Designing a minibinder against a FAS1-like dehydratase domain

The target is a FAS1-like dehydratase domain-containing protein from Amycolatopsis coloradensis.

Target sequence: MEPNEHPPAQKVVTTVEIEVSRQQIRDFTIALGFPADDWDGELTAPATFPLALSMRALESALAQYGAELSEVVHRDQHFAYTRPIHSGDVLTATVSLSDSESIAKAGVITAITEIDDMSGNHVCTSTSTIVALATPGRRAG

Starting minibinder: MKIKELKKKLKKLGYKVKKMKFKSKKDKYILYIFTLKNPSDEEILESAKIVIESGNKALLFKVRNGDDIDLTIIVLRDEDEN

All structures here are models, and the effects on binding are predicted from them rather than measured.

1. What do the binder mutations L31Y and L60I, in the second and third strands, do to the starting design, our first reference? Computed binding goes down. Y31 keeps the leucine's contact with target A52, hydrogen-bonds to that residue's backbone and reaches target M55, while I60 forms a backbone hydrogen bond with target H74. Binder D27 no longer rests against target R56, but the contacts otherwise do little to explain the decline.

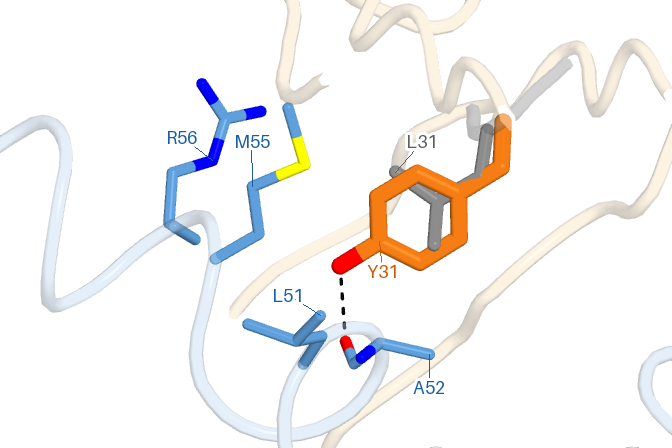
L31Y near target L51, A52, M55 and R56, with the old side chain gray, the new one orange and target residues blue. Throughout, dashed lines are the polar contacts of just the one model drawn; some don't hold up in repeat predictions, and the text doesn't count them.

2. How does the binder fare with K18F and I33F, in its first two strands? The pair is predicted to be damaging. F33 meets target F28 and A31 just as isoleucine did. F18 still touches target A31 but cannot keep the lysine's salt bridge to target D27, a plausible cost.

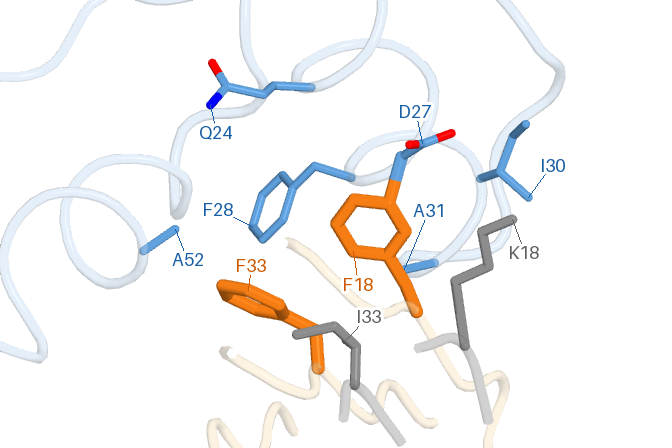
K18F and I33F with target D27, F28 and A31.

3. What about L76Y in the fourth strand, with D78N in the following loop? They are expected to reduce affinity sharply. Y76 stays against target M55 and E59 and adds a hydrogen bond to target R56. N78 also hydrogen-bonds to that arginine, but replaces a salt bridge. Neutral partners may serve it less well than a carboxylate, or tyrosine may be too bulky here.

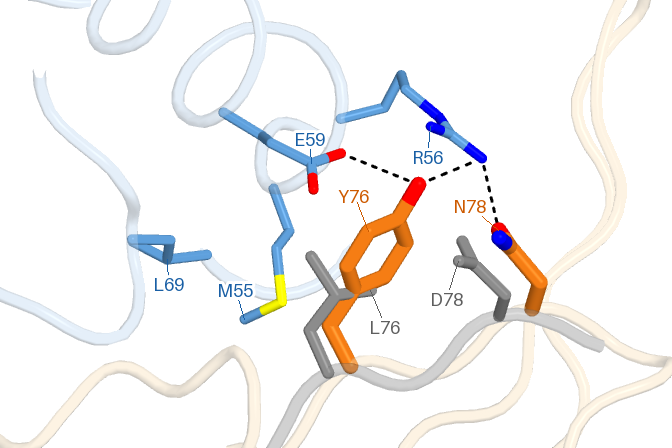
L76Y and D78N with target M55, R56 and E59.

4. Does F22I, in the first strand, make a difference? It is predicted to be tolerated, with little change, and the reference stays. The phenylalanine lies among target Q24, F49, A52 and L53, whereas isoleucine only grazes Q24 and A52. The ring apparently contributes less than its contacts suggest.

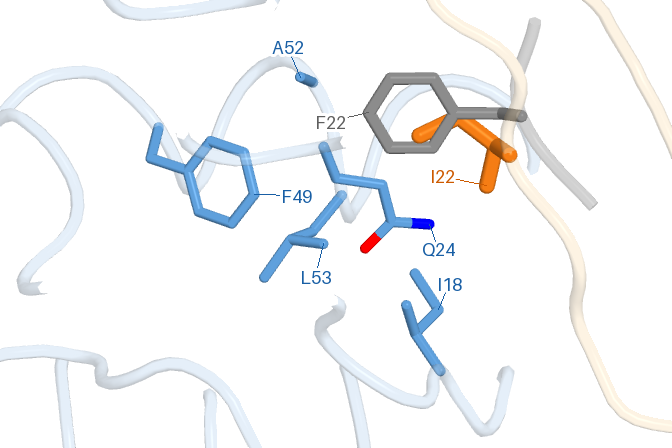
F22I with target Q24, F49, A52 and L53.

5. What happens with K18N in the first strand and K57V in a loop? Computed binding falls. Binder K18 loses its salt bridge to target D27, and K57 loses its own to target E59, although valine still touches E59 and target L69. Removing a positive charge near target R56 seemingly does not make up for this.

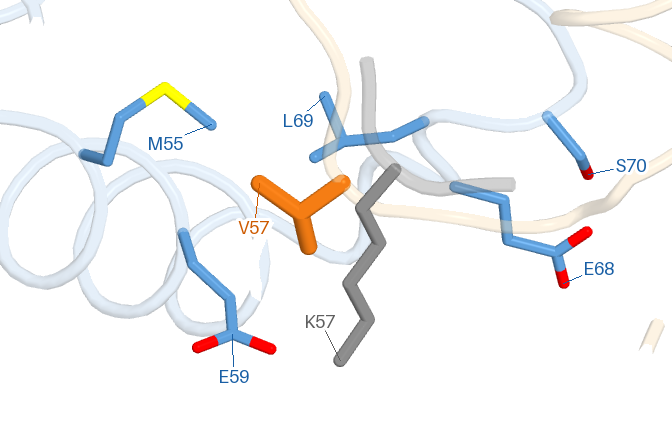
K57V with target M55, E59 and L69.

6. How does L60Y, alone in the third strand, compare? It is predicted to be advantageous, and this variant becomes the reference. Leucine hardly reached target H74, while tyrosine lies against it and makes a backbone hydrogen bond to it. That may outweigh the lost contacts of binder F22 with target L53 and binder K25 with target E17.

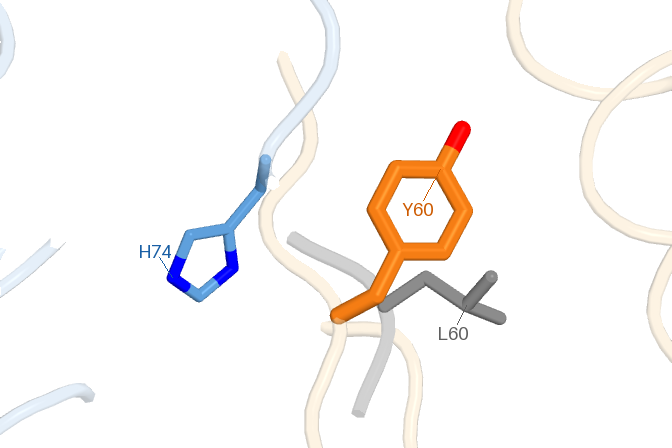
L60Y beside target H74.

7. What follows from K57N together with I74V in the fourth strand? Affinity is expected to drop. N57 offers target E59 a hydrogen bond in place of a salt bridge. Binder I74 covered target L51, A52 and M55, but the shorter valine reaches only M55. Either loss could be responsible.

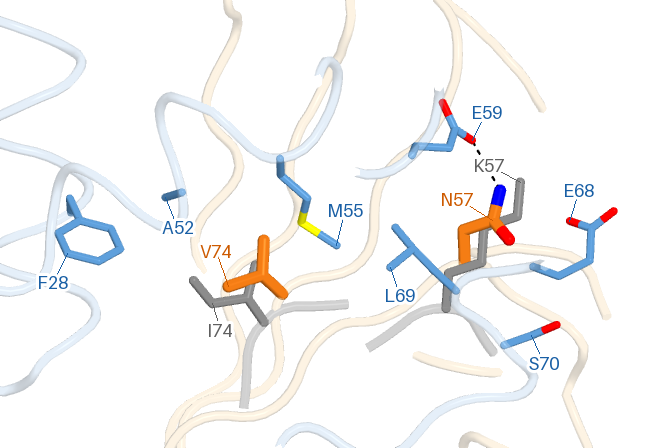
K57N and I74V with target A52, M55 and E59.

8. And K19E in the first strand, with K25N in the loop after it? Computed binding goes up, and both mutations enter the reference. Neither lysine had a lasting contact with the target, nor does E19. N25, however, settles against target E17 and hydrogen-bonds to its backbone, while binder K26 now engages target T15 and V16. Anchoring the loop along this target strand is the likely benefit, though E19 may contribute.

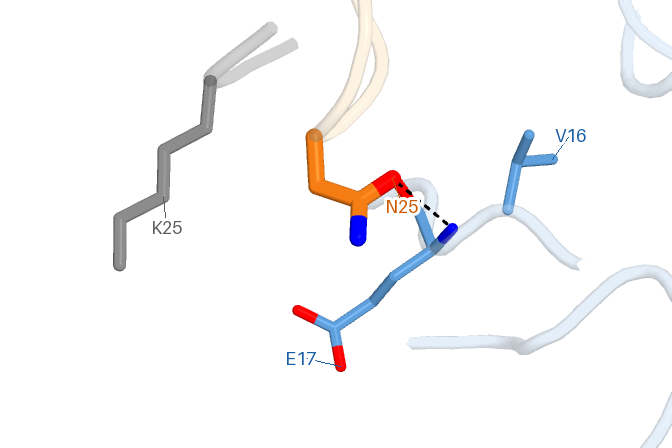
K25N with target V16 and E17, the old binder overlaid on the new pose.

9. How do F22M and the second-strand mutation T35F turn out? They are predicted to be damaging. M22 keeps target Q24 and L53 but loses F49 and A52. F35 spreads over target A31, L32 and G33, giving up threonine's hydrogen bond to the A31 backbone, and the binder's N25–K26 loop loses contacts. Since isoleucine was tolerated at 22, position 35 is the likelier cause.

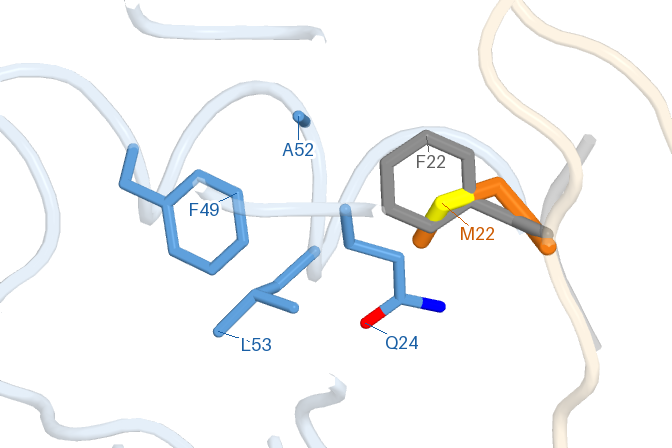
F22M with target Q24, F49, A52 and L53.

10. What is the effect of I52K in the second helix and A58G in the third strand? Computed binding drops steeply. I52 only brushed target S70, V73 and L133, and lysine holds no contact; position 58 remains marginal. Binder K26 and F61 also lose touch with target V16 and L32, respectively. Such modest changes hardly explain the size of the drop, so the binder's own fold may be disturbed.

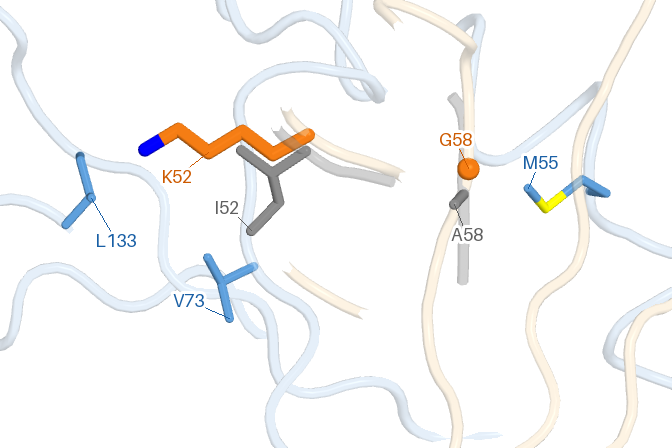
I52K and A58G with target M55, V73 and L133.

11. Do the conservative strand mutations K28R and L76V matter? They are expected to reduce affinity greatly. Either residue at 28 merely skims target R56. Binder L76 spanned target M55, R56 and E59, whereas valine touches only M55, suggesting that this position needs leucine's reach.

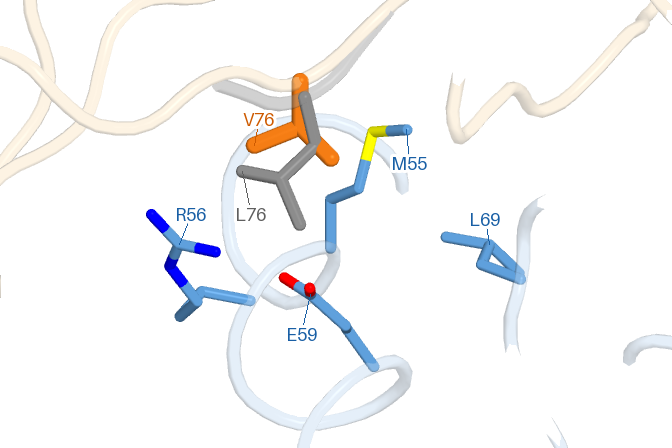
L76V with target M55, R56 and E59.

12. What comes of Y29F in the second strand, paired with K57L? Predicted binding weakens. F29 still lies against target R56 but lacks the hydroxyl that bonded to the backbone of target A52 and L53. L57 finds nonpolar neighbors in target M55, L58 and L62, yet gives up the salt bridge to target E59. The new packing apparently cannot repay the polar losses.

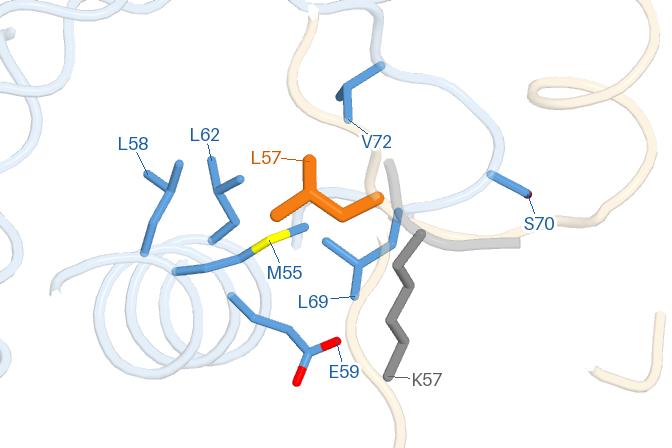
K57L with target M55, L58, E59 and L62.

13. How about D70N in the fourth strand, along with D78H? The combination is predicted to be damaging. N70 gains a hydrogen bond to the backbone of target L32. H78 touches target R56 and bonds to target E59, but the salt bridge to R56 is gone, as with D78N. Binder K26 and Y29 also lose hydrogen bonds, which may add to the cost.

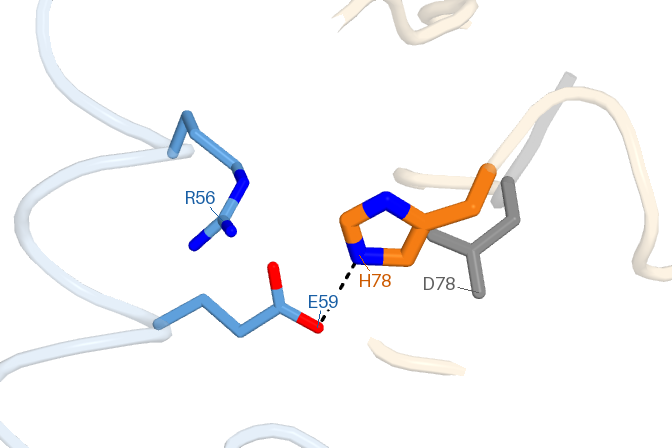
D78H with target R56 and E59.

14. Where do L31N and T35A, both in the second strand, lead? Computed binding goes down substantially. N31 exchanges nonpolar contact with target A52 for a hydrogen bond to its backbone. A35 touches target L32 but cannot bond to the backbone of target A31. Losing both a hydrophobic side chain and a hydroxyl may loosen this strand's hold.

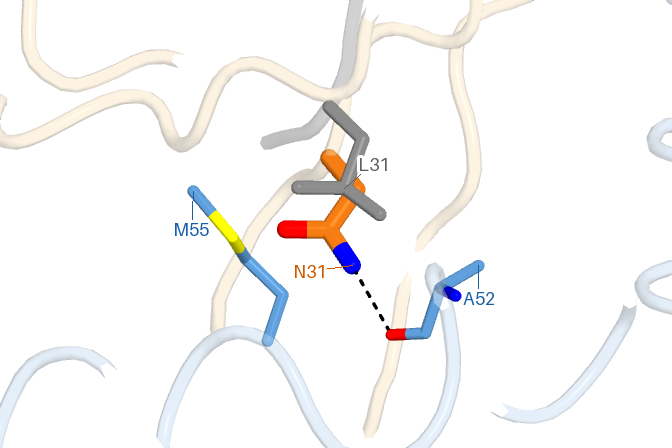
L31N with target A52 and M55.

15. What if I52A is combined with K57H? A large loss of affinity is expected. A52 in the binder makes no lasting target contact, H57 trades the salt bridge with target E59 for a hydrogen bond, and binder Y60 loses its bond to target H74. Both variants replacing I52 fare much worse, hinting at a structural role, though neither isolates it.

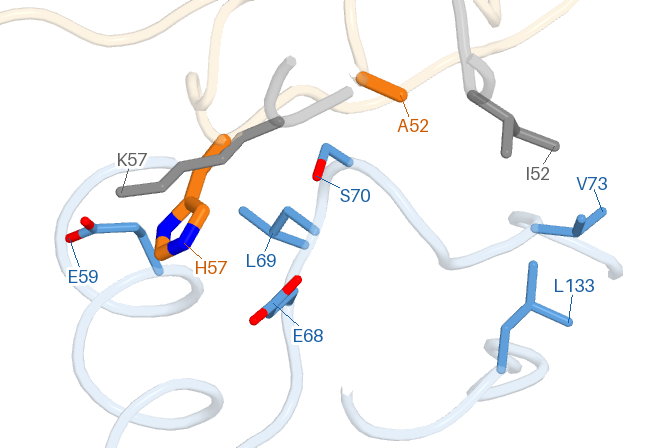
K57H and I52A with target E59, L69 and V73.

16. What do the loop mutation N56Q and the strand mutation Y60T bring? They are expected to enhance affinity, and the reference takes on both. Like asparagine, Q56 only brushes target L69 and S70. T60 keeps the backbone hydrogen bond to target H74, while binder T35 and I52 gain contact with target L32 and V73, respectively. Threonine favors strands and may seat this one better, but the credit cannot be divided.

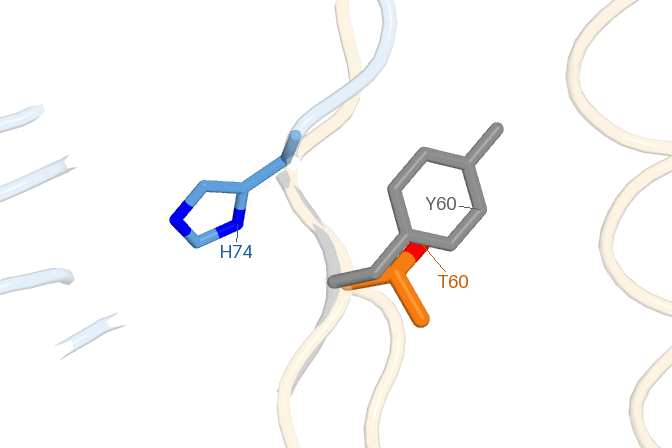
Y60T beside target H74.

17. How does T60L, restoring the original leucine, fare alongside D70Y? Computed binding declines. Y70 gains contact with target L32 and G33, but L60 loses the backbone bond to target H74, and binder Y29 loses its bond to target A52. This fits leucine being a weaker choice at 60, although Y70 may share the blame.

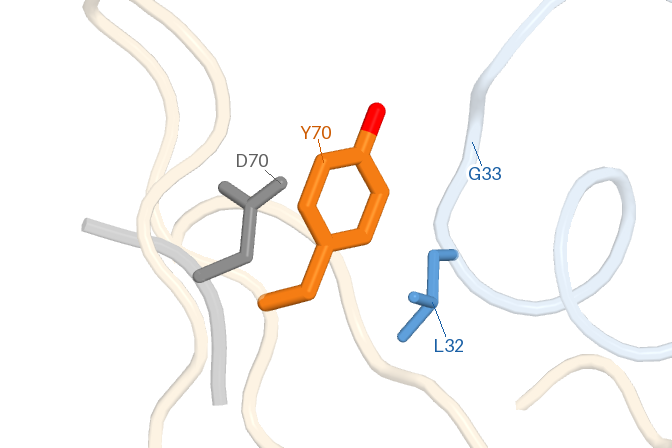
D70Y with target L32 and G33.

18. What happens when L31N is paired with I74L? The variant is predicted to bind less well. Binder L74 extends beyond target M55 to L51 and A52. N31 again bonds to the backbone of target A52, but leaves M55, and binder Y29 loses its own bond to A52. A polar side chain may be ill suited to this nonpolar patch.

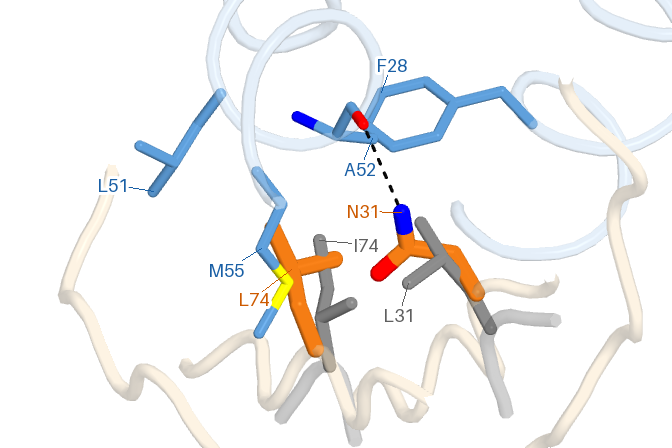
I74L and L31N with target L51, A52 and M55.

The best design overall is variant 16, which carries K19E, K25N, N56Q and L60T relative to the start. Its interface is modelled with confidence, and it is predicted to bind far better than the starting design.

Final minibinder: MKIKELKKKLKKLGYKVKEMKFKSNKDKYILYIFTLKNPSDEEILESAKIVIESGQKALTFKVRNGDDIDLTIIVLRDEDEN

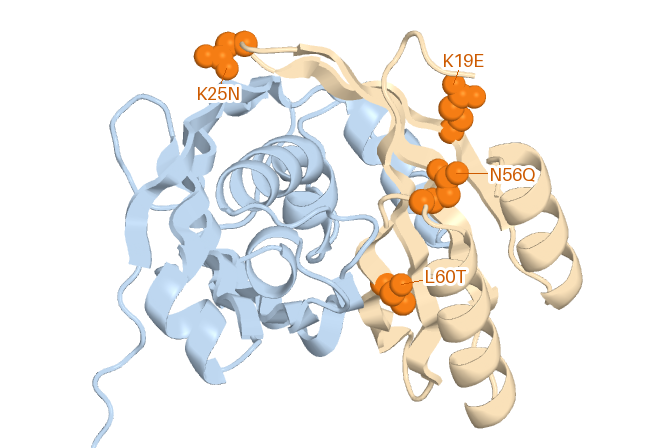
The final complex, with the target pale blue, the binder pale orange and side chains that differ from the start as orange spheres.

The predictions favor a hydrophobic binder face against the target's helices, with L31, I33, L59, F61, I74 and L76 covering target F28, A31, L51, A52 and M55. Around it they favor matched charges: binder K18 for target D27, binder K57 for target E59, and binder D27 and D78 for target R56. They also favor hydrogen bonds to the target's backbone from the Y29 and T35 hydroxyls and the N25–K26 loop, and a residue at binder position 60, such as threonine, whose backbone bonds to target H74.

Binder position 22 can do without its ring. The changes to avoid, inferred mostly from paired mutations, are neutralizing the salt bridges, removing those hydroxyls, shortening I74 or L76, and replacing L31 or I52. Extra contacts alone are no guarantee of better predicted binding.